Target, the Ig-like domain of human adhesion G protein-coupled receptor F5: QAVTINESNFFVTPEIIFEGDTVSLVCEKEVLSSNVSWRYEEQQLEIQNSSRFSIYTALFNNMTSVSKLTIHNITPGDAGEYVCKLILDIFEYECKKKIDVM

Starting design, a 67-residue minibinder with two helices: MRVELENPEGNGGIQRFLREIEEQLERALSFRLSYLRKNASPEAVEEFLRAARRERRAFEEFRRRFQ

Computed backbone of the complex, before any changes:
Amino acid sequence: QAVTINESNFFVTPEIIFEGDTVSLVCEKEVLSSNVSWRYEEQQLEIQNSSRFSIYTALFNNMTSVSKLTIHNITPGDAGEYVCKLILDIFEYECKKKIDVM
Amino acid sequence: MRVELENPEGNGGIQRFLREIEEQLERALSFRLSYLRKNASPEAVEEFLRAARRERRAFEEFRRRFQ
């Protein structure tokens, strides 16, 4: 039984996004968890590594989990809400961010 | 998917992670500036330059969370 905790610790770069850019979405939480997933638009399917999506997850400073979703050659169809979930025991930590593409 | 654990040598992994993000940011800003100088008005370029300064500051604030 999971307890979901919503967070707003989310960093996106570049902030102004044009079609064709490589974009990083960085989800950061002070919990020690390597169990991280990324989802687009509340779809239940996890985003997987591919030619267009790269996921890198790391633990820092003994207590911080950071996960970076990189979107290569972004398109207007990639605009929308991205959700990062970090799972530790019964807790789920969520970070959500809506991005726009010019 | 890669998972990197913090090593016993301190924050070396964090600094590489932050450096990679910074390099990606600067590449994106440089590419976009080049595009805008060729294709947009001087006013749009100036607006982009102001936004880029704000974005660099936001990254510096993010980086400080790992100090």

The site spans several target strands, bearing Phe11, Ser24, Val26, Glu28, Tyr56, Phe60, Val66 and Lys68, and a loop running from Pro14 to Thr22. All structures and binding outcomes here are computed, and none has been checked by experiment. Each trial makes replacements in the binder and is compared with the parent sequence, the best design up to that point.

Problem: What happens on changing glutamate 4 to phenylalanine in a loop and arginine 32 to isoleucine in helix 1?

Solution: Predicted binding is weaker. Both replacements trade a charge for a hydrophobic group, but neither the start nor the variant can be placed reliably on the target, so contacts offer no explanation.

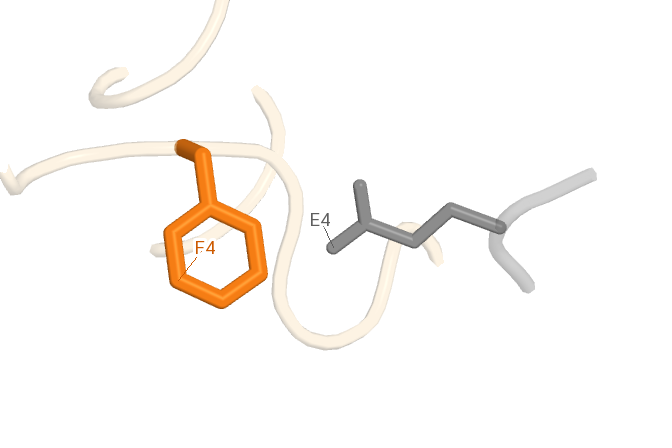
Glutamate 4 to phenylalanine, with the old binder laid onto the new pose, the old side chain gray and the new one orange; target residues, otherwise blue, are too distant to be drawn. Throughout, dashed lines are the polar contacts of just the one model drawn; the text goes by what most predictions agree on, which may be fewer bonds.

Problem: Does it matter if we change phenylalanine 62 to tyrosine in helix 2?

Solution: The replacement is predicted to be neutral. The ring gains a hydroxyl, the binding geometry remains uncertain, and the start stays the parent sequence.

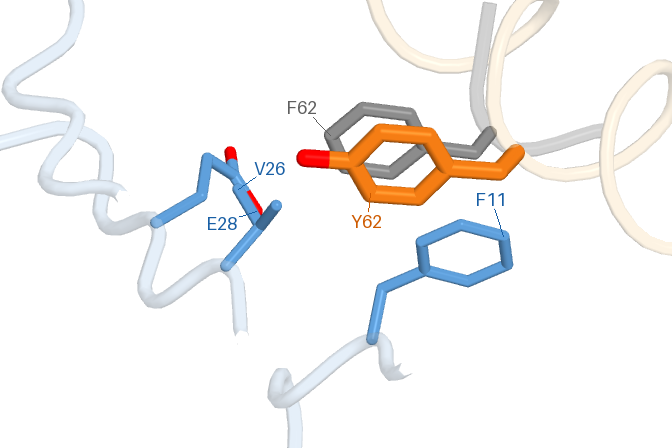
Phenylalanine 62 to tyrosine, with target Phe11, Val26 and Glu28.

Problem: What about isoleucine 14 to phenylalanine together with phenylalanine 17 to tyrosine, both in helix 1?

Solution: The pair is expected to hurt. Both side chains grow, about a helical turn apart, but without a trustworthy model of either complex we cannot assign a cause.

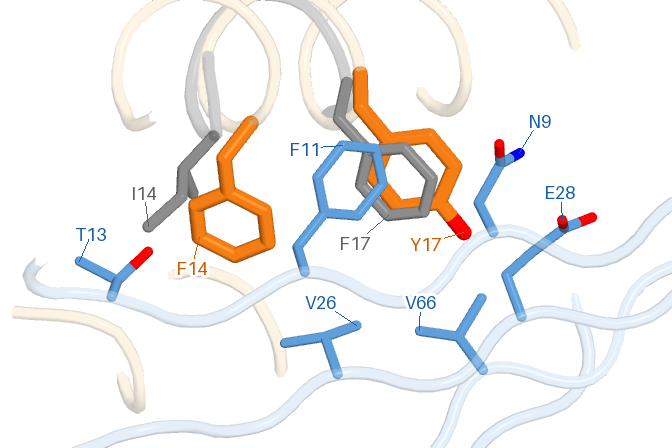
Isoleucine 14 to phenylalanine and phenylalanine 17 to tyrosine, the old binder laid onto the new pose, with target Phe11, Val26 and Val66.

Problem: Suppose we change phenylalanine 17 to alanine in helix 1 and phenylalanine 66 to arginine in helix 2. What follows?

Solution: This is predicted to diminish binding. Each helix loses an aromatic ring, neither design docks convincingly, and this trial cannot separate the two effects.

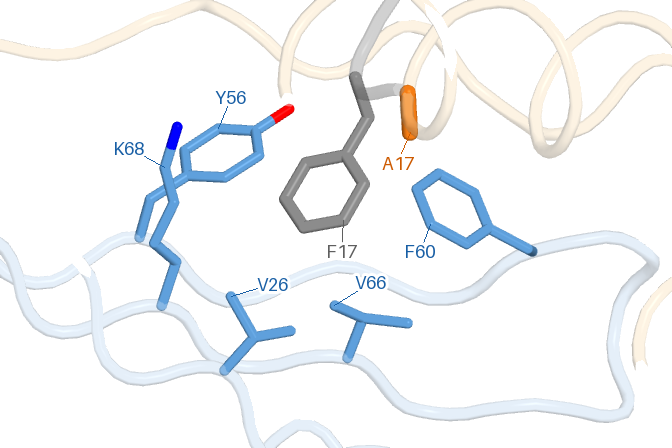
Phenylalanine 17 to alanine, with target Val26, Tyr56, Phe60, Val66 and Lys68.

Problem: How does arginine 32 to alanine, in helix 1, fare alone?

Solution: It is predicted to be deleterious. The long, positive side chain seems to contribute something, though with the binder's placement unresolved we cannot say what.

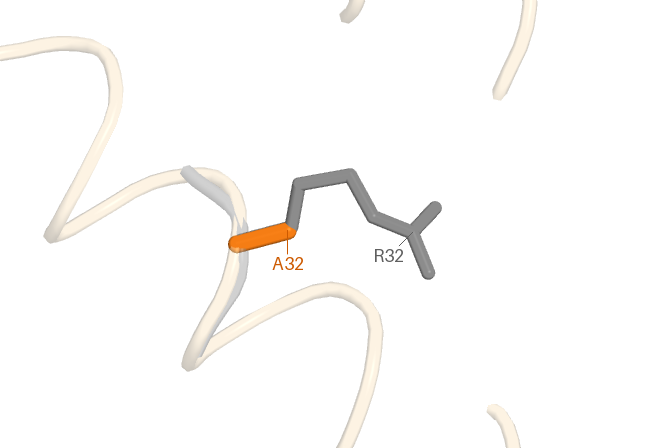
Arginine 32 to alanine, the old binder laid onto the new pose, with no target residue near enough to draw.

Problem: What do we get from leucine 5 to arginine in a loop plus alanine 51 to tyrosine in helix 2?

Solution: Predicted binding is far stronger, and this variant becomes the parent sequence. The binder now takes a well-defined position, with Tyr51 lying against target Ile16 and hydrogen bonding to its backbone. Binder Arg5 makes no lasting target contact. Tyrosine plausibly anchors the target loop with a reach that alanine lacks, but the replacements come together, so neither earns sole credit.

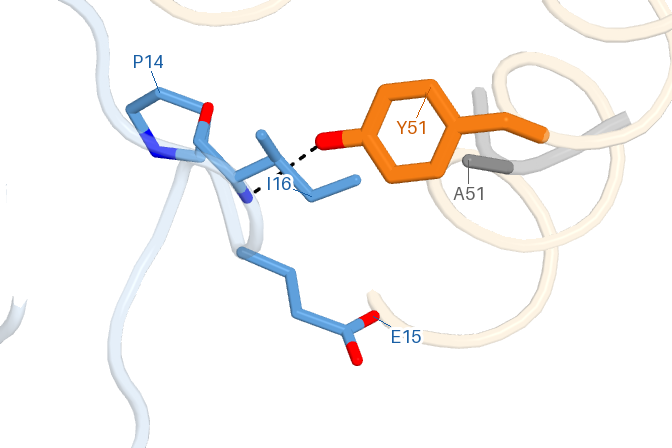
Alanine 51 to tyrosine, with target Pro14, Glu15 and Ile16.

Problem: Near the end of helix 2, what is the effect of arginine 65 to glutamine?

Solution: It is expected to hurt badly. Arg65 forms a salt bridge with target Glu28, which neutral glutamine cannot reproduce, and the variant has no settled position. The charge pair probably helps hold this end down.

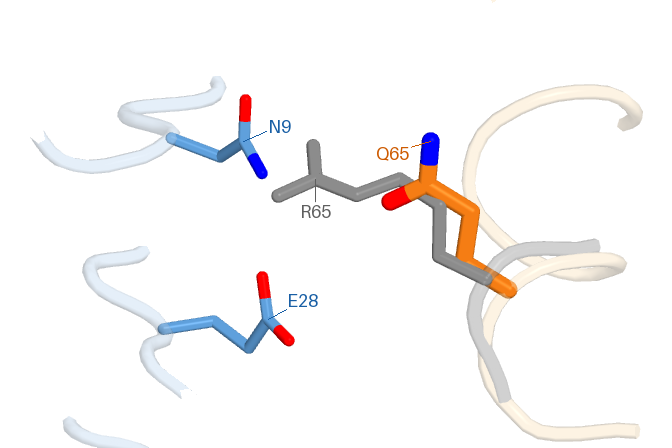
Arginine 65 to glutamine, laid onto the earlier design's pose, with target Asn9 and Glu28.

Problem: What comes of changing arginine 32 to histidine in helix 1?

Solution: Predicted binding is much weaker. In the parent sequence Arg32 rests against target Phe18; with histidine, the arrangement of the complex becomes uncertain. A long side chain with a flat guanidinium tip may cover that ring as a shorter one cannot.

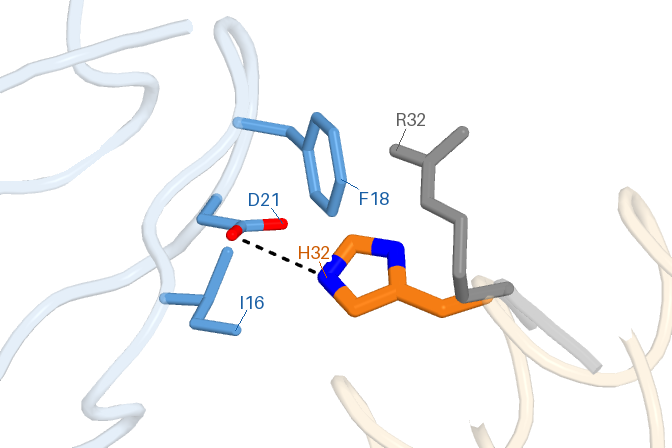
Arginine 32 to histidine, with target Ile16, Phe18 and Asp21.

Problem: How does the design respond to asparagine 11 to tyrosine in helix 1 with arginine 65 to tyrosine in helix 2?

Solution: The combination is predicted to be strongly deleterious. Asn11 only grazes target Asn61, whereas Arg65 pairs with target Glu28, and the variant docks unreliably. Losing that salt bridge could suffice, as the glutamine trial suggests, but binder Tyr11 may also contribute.

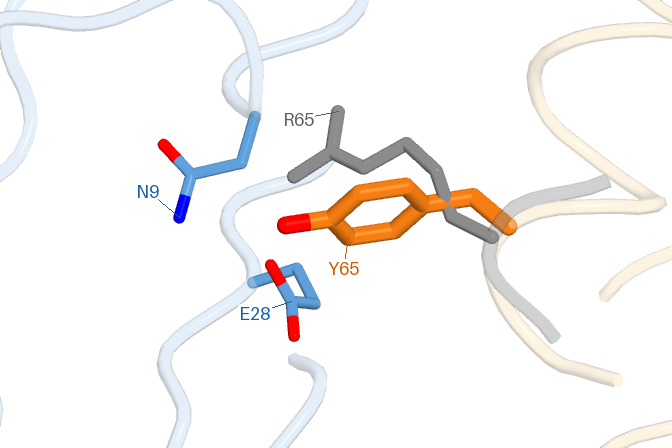
Arginine 65 to tyrosine, with target Asn9 and Glu28.

Problem: What if we reverse a charge in helix 2, changing glutamate 55 to lysine?

Solution: The reversal is predicted to diminish binding sharply. Glu55 sits against target Pro14 and Glu15 and hydrogen bonds to the latter's backbone. The neighbouring negative charges make lysine look attractive, yet the defined binding geometry disappears. The backbone bond may matter more than the repulsion, since a carboxylate can accept a hydrogen bond and lysine's ammonium cannot.

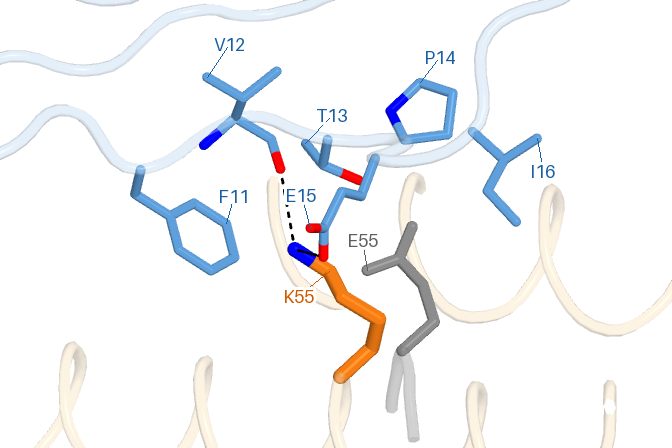
Glutamate 55 to lysine, with target residues Phe11 through Ile16.

Problem: What does phenylalanine 17 to alanine, in helix 1, do by itself in the current parent sequence?

Solution: It is predicted to be beneficial and is carried forward. Phe17 contacts target Val26, Tyr56, Val66 and Lys68, while alanine keeps only Tyr56. However, binder Asn11 now meets target Phe60 and hydrogen bonds to the backbone of target Asn61, and binder Ile14 reaches target Ala58. Removing the ring may let the helix seat better.

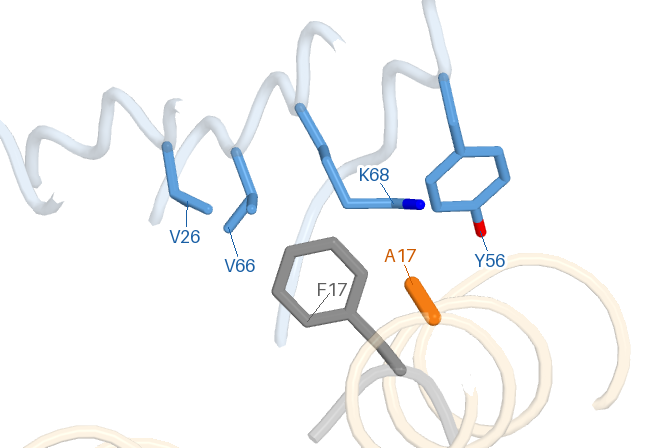
Phenylalanine 17 to alanine, with target Val26, Tyr56, Val66 and Lys68.

Problem: And what does phenylalanine 66 to arginine, in helix 2, do by itself?

Solution: Predicted binding is far weaker. Phe66 nestles against target Glu28, Phe60 and Val66, and with arginine no dependable complex emerges. This largely hydrophobic patch apparently prefers a ring to a charge. That may also explain the earlier pairing with Ala17, although the parent sequence differs.

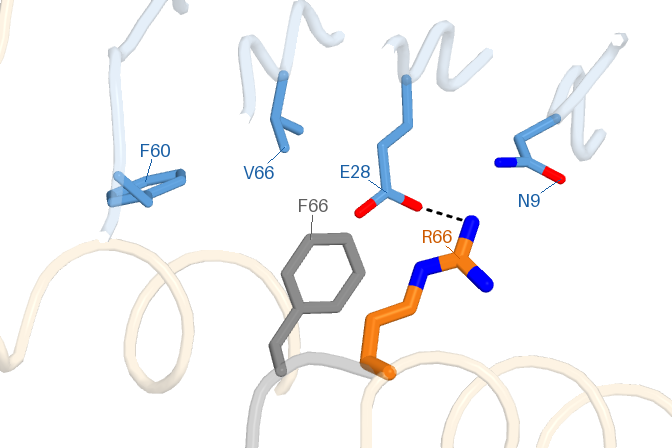
Phenylalanine 66 to arginine, with target Asn9, Glu28, Phe60 and Val66.

Problem: What should we expect from phenylalanine 31 to arginine in helix 1?

Solution: This replacement is predicted to boost binding and joins the parent sequence. Phe31 has no consistent partner on the target. Arg31 forms a salt bridge with target Asp21, touches Gly20 and hydrogen bonds to the Glu19 backbone in the same loop. Binder Tyr51 also gains packing against target Glu15. A long, positive donor seems well matched to this acidic loop.

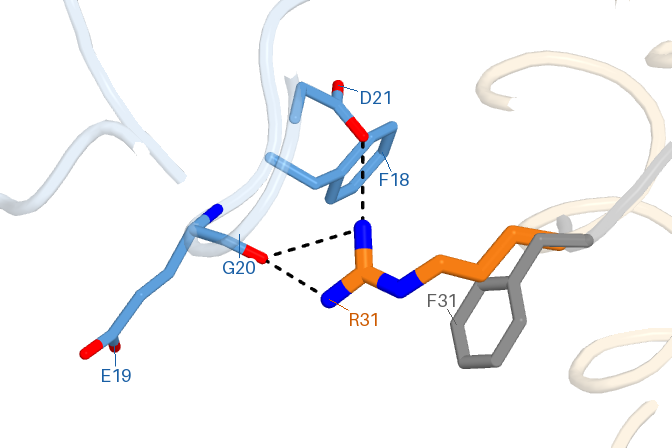
Phenylalanine 31 to arginine, with target Phe18, Glu19, Gly20 and Asp21.

Problem: How does glutamate 55 to isoleucine, in helix 2, turn out?

Solution: It is expected to hurt greatly. Glu55 here hydrogen bonds to target Thr13 as well as the target Glu15 backbone. Isoleucine removes the like charge, but its side chain can make neither bond, and the binder's placement becomes doubtful. Hydrophobic bulk appears to be no substitute.

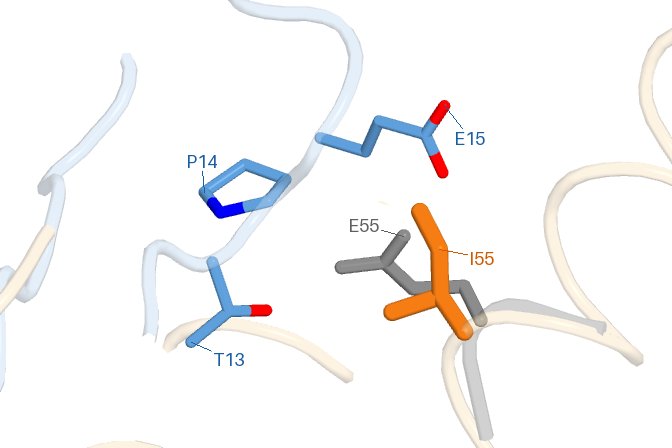
Glutamate 55 to isoleucine, laid onto the earlier design's pose, with target Thr13, Pro14 and Glu15.

Problem: What results from isoleucine 21 to serine in helix 1?

Solution: Predicted binding is about the same, so the parent sequence stands. Packing against target Ser24 and Lys68 gives way to hydrogen bonds with both. Elsewhere, binder Ala17, Arg31 and Phe59 gain interactions, while binder Tyr51 loses a hydrogen bond to the target Glu15 backbone. Gains and losses seem to cancel.

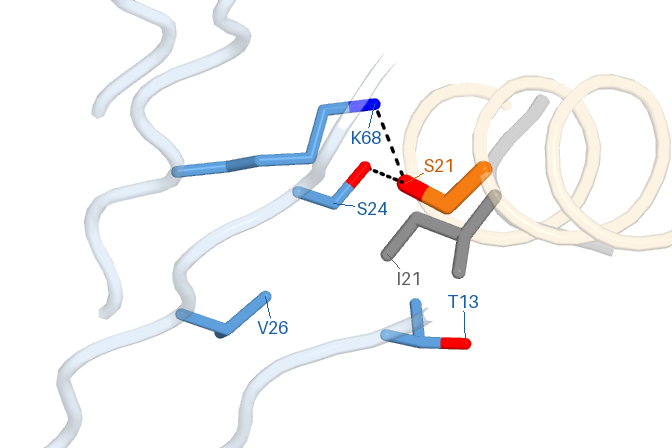
Isoleucine 21 to serine, with target Thr13, Ser24, Val26 and Lys68.

Problem: What happens when helix 1 takes glutamine 24 to glutamate?

Solution: The change is predicted to be neutral and is not kept. Contact with target Thr22 survives, but the hydrogen bond to target Ser24 goes, as does that from binder Tyr51 to the target Glu15 backbone. Binder Met1 picks up contacts with target Leu45, Ser50 and Phe53, perhaps compensating.

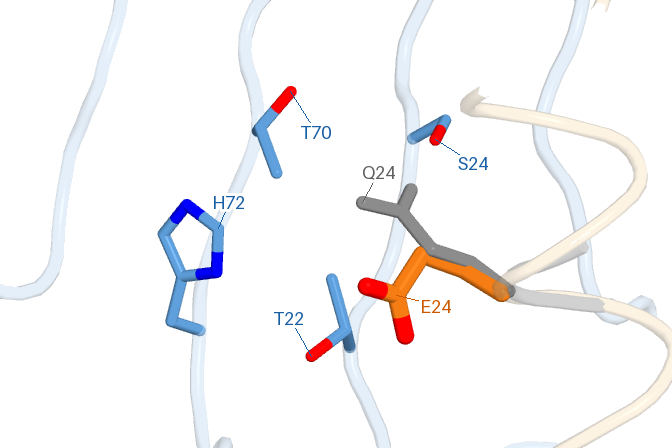
Glutamine 24 to glutamate, with target Thr22, Ser24, Thr70 and His72.

Problem: One turn away, what about glutamate 20 to asparagine?

Solution: It is predicted to be highly deleterious. Glu20 makes a salt bridge with target Lys68, which the shorter, uncharged asparagine scarcely reaches. The lost charge pair is the likely cause.

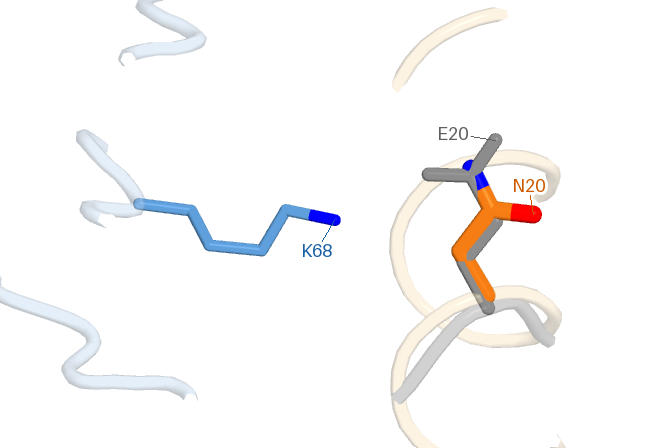
Glutamate 20 to asparagine, with target Lys68.

Problem: What is the result of asparagine 11 to serine in helix 1 with glutamate 55 to tyrosine in helix 2?

Solution: Together they are predicted to diminish binding severely. In the parent sequence Asn11 leans on target Phe60, and Glu55 hydrogen bonds to target Thr13 and the Glu15 backbone; the variant cannot be placed with confidence. Losing Glu55 is a plausible cause given the other trials there, but serine's share is unknown.

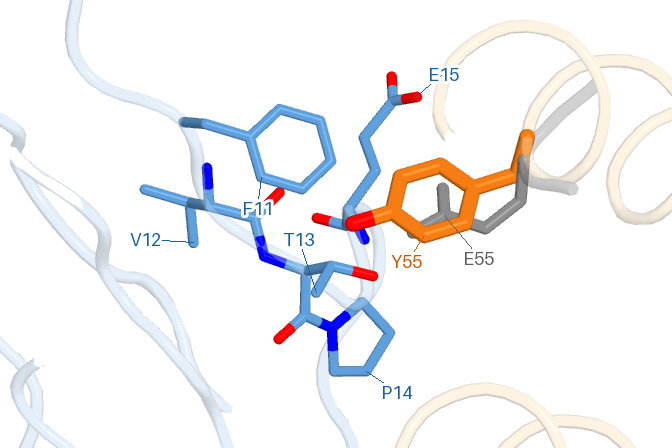
Glutamate 55 to tyrosine, laid onto the earlier design's pose, with target residues Phe11 through Glu15.

The best design carries leucine 5 to arginine, phenylalanine 17 to alanine, phenylalanine 31 to arginine and alanine 51 to tyrosine. Its interface is modelled with confidence, and its predicted binding is far stronger than that of the start.

Best design: MRVERENPEGNGGIQRALREIEEQLERALSRRLSYLRKNASPEAVEEFLRYARRERRAFEEFRRRFQ

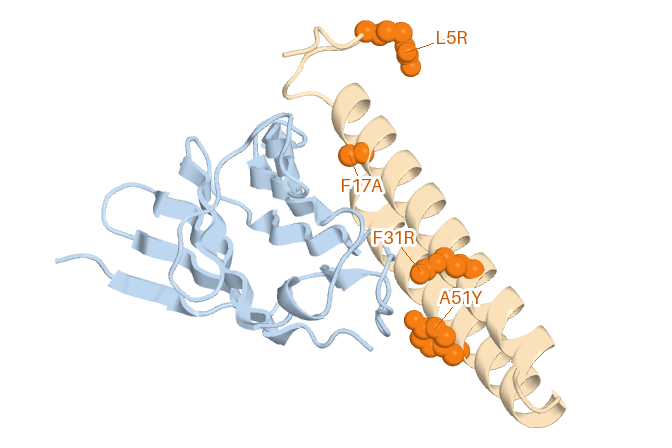
The whole final complex, target pale blue and binder pale orange, with side chains that differ from the start as orange spheres.

What, then, does this target want? The predictions favor complementary charges spread along the site: binder Glu20 for target Lys68, Arg31 for target Asp21 and Arg65 for target Glu28. Along the target loop they favor side chains that bond to its backbone, namely Glu55, Arg31 and probably Tyr51, which is tested only alongside Arg5. They also favor a long Arg32 against target Phe18, an aromatic Phe66 against target Phe60 and Val66, and a small residue at binder position 17, facing target Tyr56. Binder positions 21 and 24 are more forgiving, accepting serine and glutamate respectively.

The predictions argue against neutralizing Glu20 or Arg65, shortening Arg32, or putting arginine in place of Phe66. They also argue against replacing Glu55 merely because a like charge lies nearby, since its hydrogen bonds appear to outweigh that cost.